Mutations in a minibinder directed at Clostridioides difficile FtsQ/DivIB

The target was the cell division protein FtsQ/DivIB of Clostridioides difficile.

Target sequence: INLNENIFAYNFKDMKNKLIKNPYIENVEIKRKLPNKIIISLKEKEIFAVLKDEDNYCYINKKGNLLEELRGYNESKKELIVDVDYSVDDNKSIKFKNYKTKENVFKTLTYLKEEGIYRKINYVNLK

Starting binder: MTKEERRERRAIIILGLLAGAITGDVDEEAYQRAKQHYEELKRQAKRFIMREVEPGVVEYEIEL

Predicted structure:
Amino acid sequence: INLNENIFAYNFKDMKNKLIKNPYIENVEIKRKLPNKIIISLKEKEIFAVLKDEDNYCYINKKGNLLEELRGYNESKKELIVDVDYSVDDNKSIKFKNYKTKENVFKTLTYLKEEGIYRKINYVNLK
Amino acid sequence: MTKEERRERRAIIILGLLAGAITGDVDEEAYQRAKQHYEELKRQAKRFIMREVEPGVVEYEIEL
């Protein structure tokens, strides 16, 4: 079967809707440049930190939003870990223990983002 | 998983969706079909470039 026909025949309308359900895709744009070229531009959700609570881990972005709940995590990877009481509700929203905890998390994320120092810090305890 | 591994896995899934190799959930069987299509596409394409054009923005250029 001709691969050109497969790629150029596919309906891009439904494709974009399926692609944005991917937890690491923020946005996708698809352009066909006839007769034979496709350009796909993908904006990735940026992993900023790992939230940790005992054996539970998840990736979050710079805004503190959930990207993915992890089934396990290797802490030797030296990604930023924020140790904090949290849970994930049925709507895939992160819930913190109380308002003060939430405030501390967002202040910490804001500071690290604005100062650009998150690459030098591997661990923050906000419990 | 490394950044490069995540990006390759995404490329496989994206191109699998475009080609109709993935029509529902991404299970292991659908992923393997998509991976076979991805490898064949890379072999046949006149041009297949995956590059980060800005931080967090990946562009795939495919010319057949």

All structures and binding outcomes described here were predicted by computation, and none was measured.

The first design changed A to E at position 21, in a binder loop where the alanine made no steady contact with the target. It matched its parent, the starting binder, in silico. The glutamate found no steady partner either, which probably explains the indifference, and the mutation was not kept.

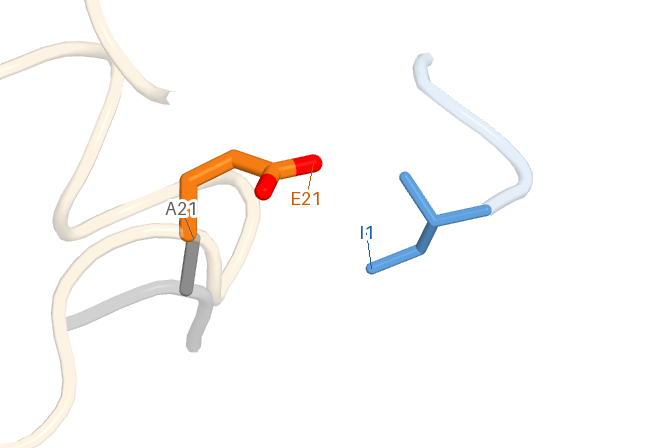
A to E at position 21 near target I1, with the old side chain in gray, the new one in orange and target residues in blue. Dashes in these pictures mark polar contacts in a single prediction; the text counts only contacts that most of the models share.

The next design combined I to F at position 14 with E to D at position 61. Binder I14, in the first helix, had rested against target L19 and I40, while E61, in the second strand, had formed a salt bridge with target K37. The pair underperformed the parent in silico. F14 now met target V28, I40 and L42, the shorter D61 lost its salt bridge, and so did binder R7 with target E44. Either the bulky ring or the shortened acid could have been responsible.

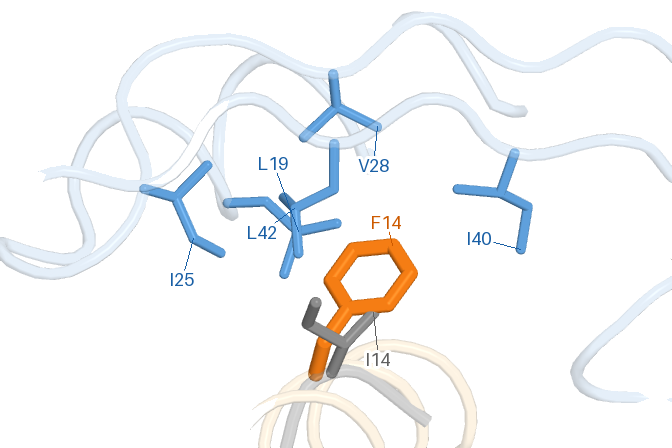
I to F at position 14, with the old binder laid onto the new pose, among target L19, V28, I40 and L42.

Two strand mutations followed, E to R at position 59 and E to V at position 63. These glutamates had lain against target I39 and K37, respectively. In silico, the design was level with the parent. Both replacements kept the same neighbors, suggesting that these contacts depended more on side-chain carbon than on negative charge. Neither was retained.

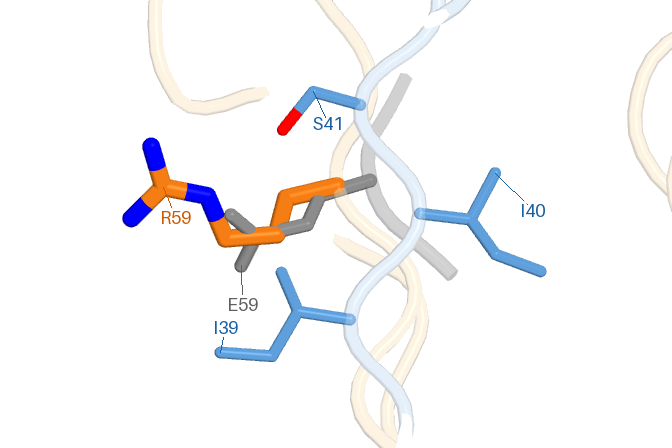
E to R at position 59, beside target I39, I40 and S41.

E to R at position 59, the residue next to target I39, was then made alone. It too performed like the parent in silico. Arginine still leaned on I39, as its long aliphatic stem allows, and the reversed charge seemed to matter little.

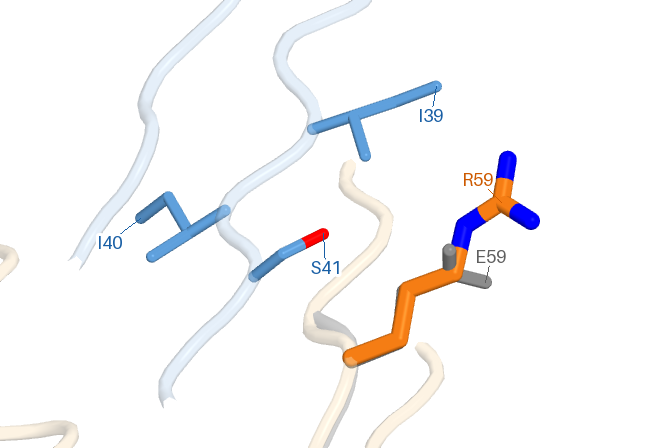
E to R at position 59 as a single mutation, with target I39, I40 and S41.

In the first helix, R to S at position 10 removed a side chain that had contacted target Y24 and formed a salt bridge with target E44. This design outperformed the parent in silico and became the new parent. Serine only grazed target N22, I25 and L42, but other contacts appeared along the helix: binder I14 reached target V28, binder L15 reached target I40, and binder L18 made a backbone hydrogen bond to target N6. The smaller residue may have let the helix settle more closely, repaying the lost salt bridge.

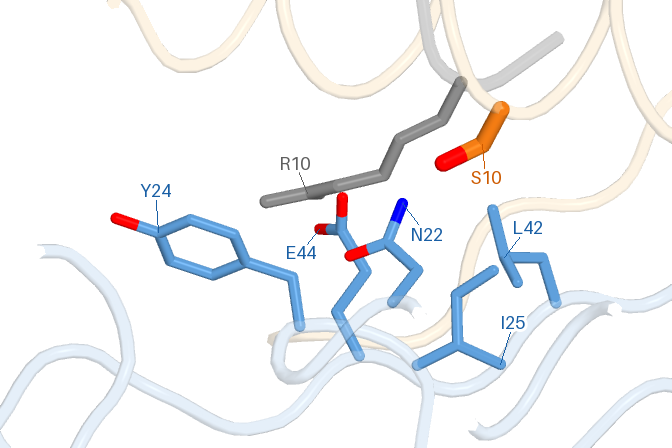
R to S at position 10, surrounded by target N22, Y24, I25, L42 and E44.

G to E at position 56 altered the loop before the second strand, where glycine shared a backbone hydrogen bond with target E44. The result was a tie with the parent in silico. The bond survived, and the glutamate touched target E44 and E46. Repulsion from E44 may have canceled any benefit of the added contact, and glycine stayed.

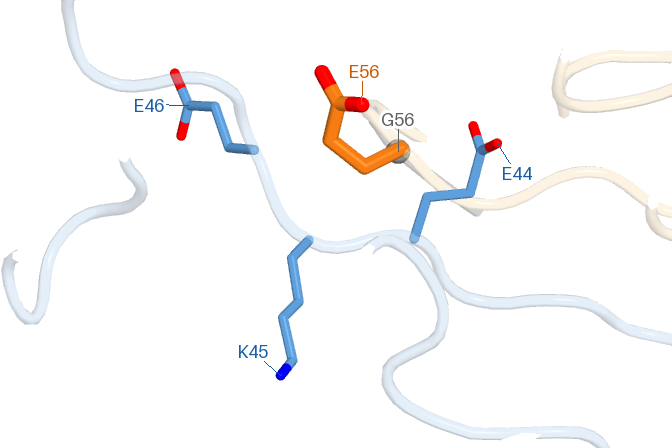
G to E at position 56, alongside target E44, K45 and E46.

In the second helix, L to I at position 41 replaced a residue that sat against target L3. The design neither outperformed nor underperformed the parent in silico. Isoleucine scarcely reached L3, but binder L64 picked up that contact, perhaps compensating. The parent was unchanged.

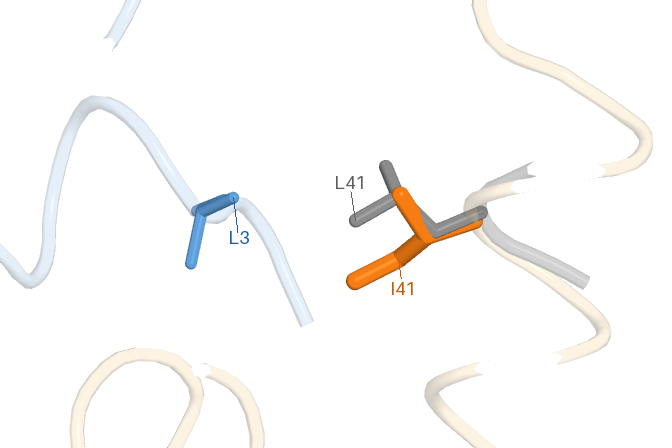
L to I at position 41, opposite target L3.

R to M at position 7 was next paired with A to F at position 19, both in the first helix. Binder R7 had formed a salt bridge with target E44, and the backbone of A19 a hydrogen bond with target N6. Together the mutations underperformed in silico. Methionine still touched E44 but could not pair with its charge. F19 met target I1, L3 and I38, while the bonds from binder positions 18 and 19 to N6 disappeared. Lost charge pairing and crowding by the ring were both plausible causes.

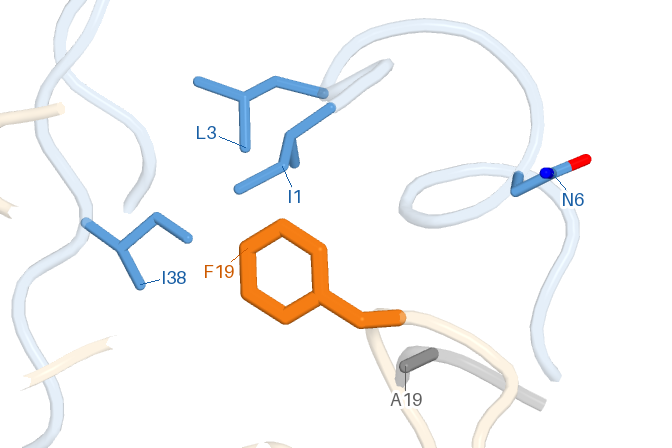
A to F at position 19, among target I1, L3, N6 and I38.

L to K at position 17 concerned a first-helix residue nestled among target Y10, M15, K18 and L19. In silico, this design underperformed the parent. Lysine hydrogen-bonded to the backbone of K18, but of the other three neighbors it kept only L19. A charged group was probably a poor substitute for leucine on this largely hydrophobic patch.

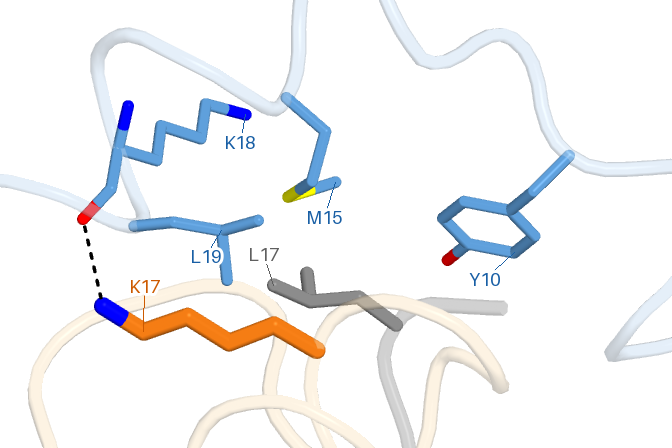
L to K at position 17, facing target Y10, M15, K18 and L19.

Back on the strand, I to M at position 62 changed a residue whose backbone paired with target I38. The design kept pace with the parent in silico and was not adopted. Methionine preserved the pairing and added contact with I38, while binder L17 and L41 lost touch with target Y10 and L3. The position appeared to accept either hydrophobic side chain.

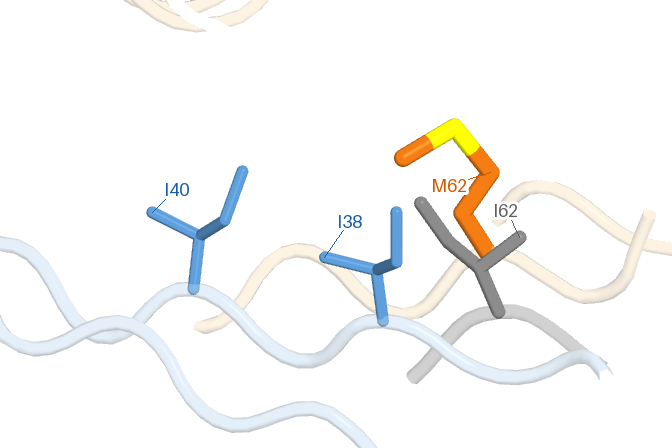
I to M at position 62, next to target I38 and I40.

Y to R at position 60 replaced a strand residue that held target I40 through both a backbone hydrogen bond and its side chain. Performance in silico was comparable to the parent's. Arginine gave up the side-chain contact but maintained the bond, which suggested that the backbone mattered more here. Tyrosine was retained.

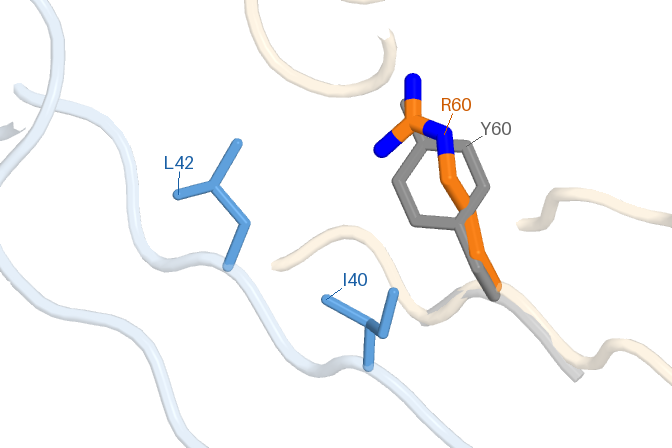
Y to R at position 60, near target I40 and L42.

The following design introduced H to V at position 37, where the histidine, in the second helix, lay against target I1. It outperformed the parent in silico and took its place, carrying S10 and V37 forward. Valine made only a glancing contact with I1, while binder V58 gained one with target L42. A small nonpolar residue may have fitted more easily beside the target's N-terminus, although the contacts did not clearly explain the gain.

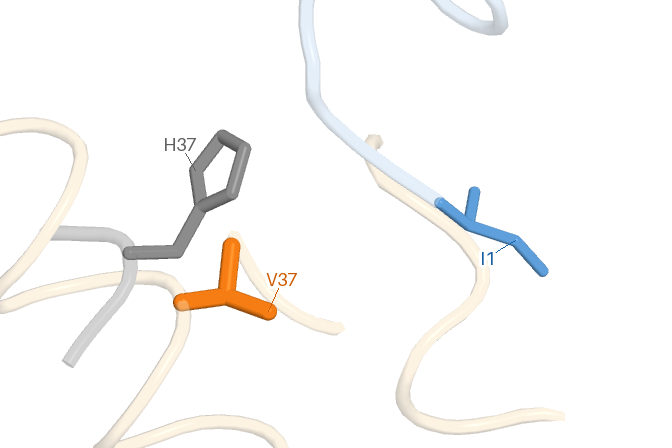
H to V at position 37, beside target I1.

R to F at position 6 replaced a first-helix residue that lay on target Y24 and, in this parent, formed a salt bridge with target E44. The mutant underperformed in silico. The ring contacted target Y24, I25 and E44, but the salt bridge was gone, as were the contacts of binder I14 with target V28 and binder V58 with target L42. A flexible, charged side chain probably suited this partly polar surface better than a rigid ring.

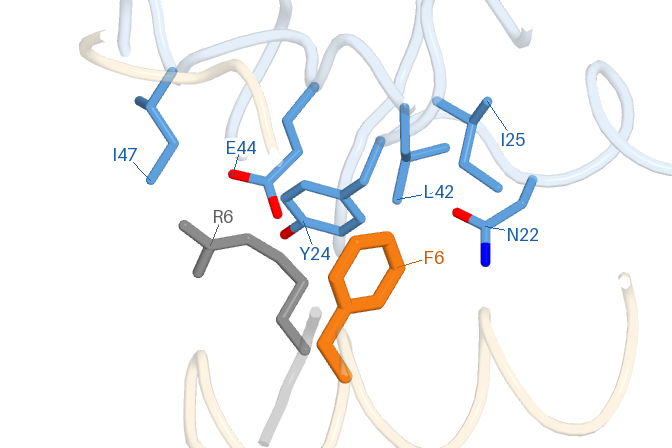
R to F at position 6, with target Y24, I25 and E44 among its neighbors.

M to L at position 1 was combined with Y to F at position 60. Binder M1 had touched target E68 and made a backbone hydrogen bond to it, and Y60 had covered target I40 and L42. This combination underperformed the parent in silico. F60 reproduced the tyrosine's contacts, whereas L1 lost the bond and hardly reached E68. That cast suspicion on position 1, though this design alone could not separate the two mutations.

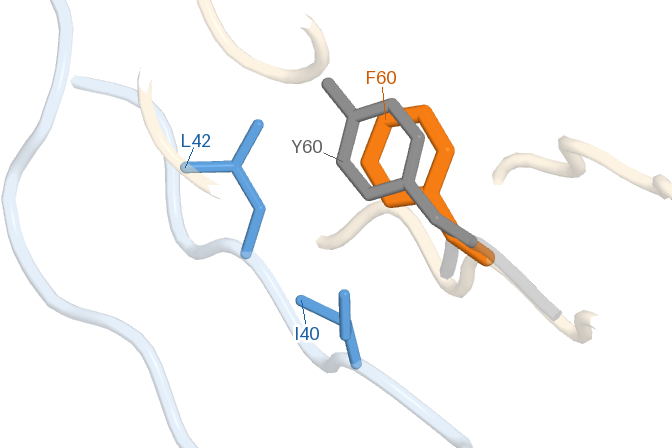
Y to F at position 60, against target I40 and L42.

V to P at position 58 affected a strand residue that met target L42 through its side chain and a backbone hydrogen bond. The proline design underperformed in silico. It kept both interactions and also touched target E44, but binder M1, R6 and I14 lost interactions with target E68, E44 and V28, respectively. Proline restricts the backbone and lacks an amide hydrogen, so it may have strained the strand and shifted the binder.

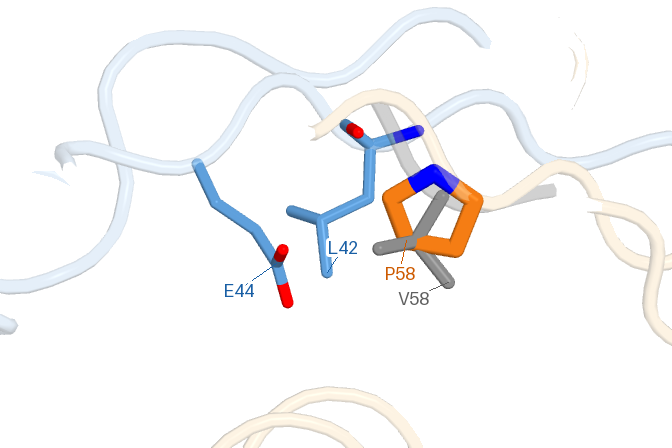
V to P at position 58, close to target L42 and E44.

Y to F at position 60, over target I40 and L42, was then examined by itself. It matched the parent in silico and was not kept. Both contacts and the backbone bond to I40 persisted, so the hydroxyl seemed dispensable. The earlier double mutant's decline therefore probably arose from leucine at position 1, alone or in combination. Both designs lost the salt bridge from binder R6 to target E44, making that an unlikely cause.

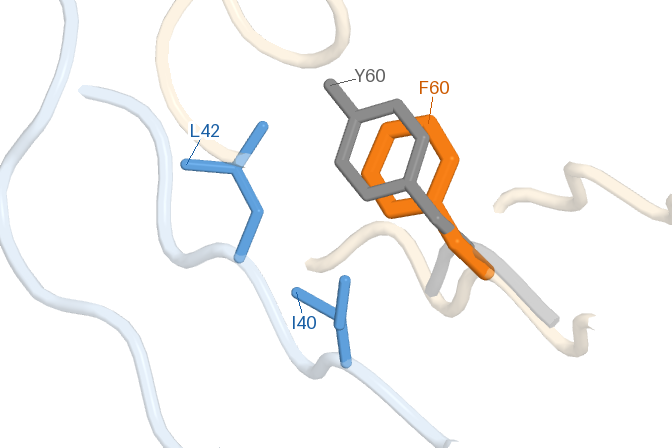
Y to F at position 60 as a single mutation, with target I40 and L42.

Another design joined L to R at position 41 with E to V at position 63. Binder L41 had rested on target L3, while E63 only brushed target N36 and K37 in this parent. The pair outperformed the parent in silico, and both mutations were kept. R41 maintained contact with L3, V63 settled against K37, and binder L18, V37 and V57 gained contacts with target Y10, I1 and K43, respectively. Arginine's stem may have served L3 as leucine had, while valine is well suited to a strand. Valine at position 63 had brought no gain in an earlier pairing, but that was on another parent, so neither mutation could take the credit alone.

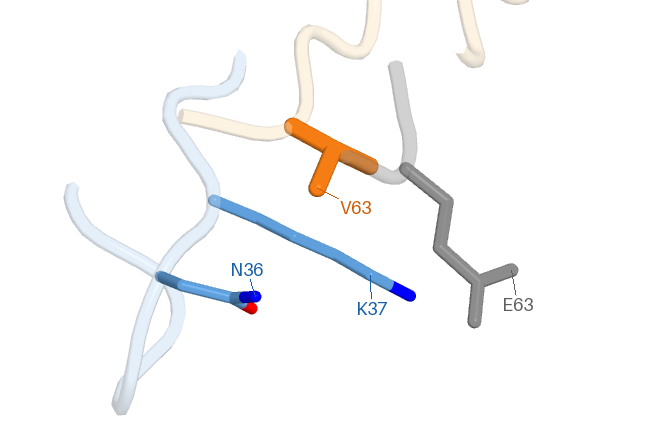
E to V at position 63, beside target N36 and K37.

This was the best design overall, and it outperformed the starting binder in silico by a large margin, with a confidently predicted interface. It carried R to S at position 10, H to V at position 37, L to R at position 41 and E to V at position 63.

Final binder: MTKEERRERSAIIILGLLAGAITGDVDEEAYQRAKQVYEERKRQAKRFIMREVEPGVVEYEIVL

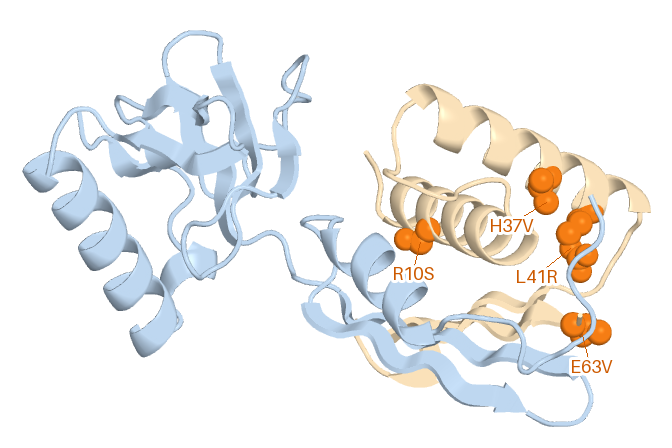
The final complex, with the target in pale blue, the binder in pale orange and the side chains that differ from the start as orange spheres.

Taken together, the predictions favored a binder that paired its backbone with the target's strand, through binder positions 56, 58, 60, 62 and 64 opposite target E44, L42, I40, I38 and N36. Side chains at positions 56, 59, 60 and 62 tolerated substitution, but proline at 58 was disfavored. The first helix supplied aliphatic residues, I14, L17 and L18, to the hydrophobic surface around target M15, L19 and I40, and lysine at 17 was a change to avoid. Arginines at binder positions 6 and 7 near target Y24 and E44, glutamate at 61 beside target K37 and methionine at 1 near target E68 appeared worth keeping, although only position 6 was tested alone.

The predictions also favored small side chains at binder positions 10 and 37, and arginine at 41 together with valine at 63. Every design that placed phenylalanine in the first helix, at position 6, 14 or 19, underperformed in silico, though the latter two carried a second mutation. Fit along this helix seemed to matter more than added bulk.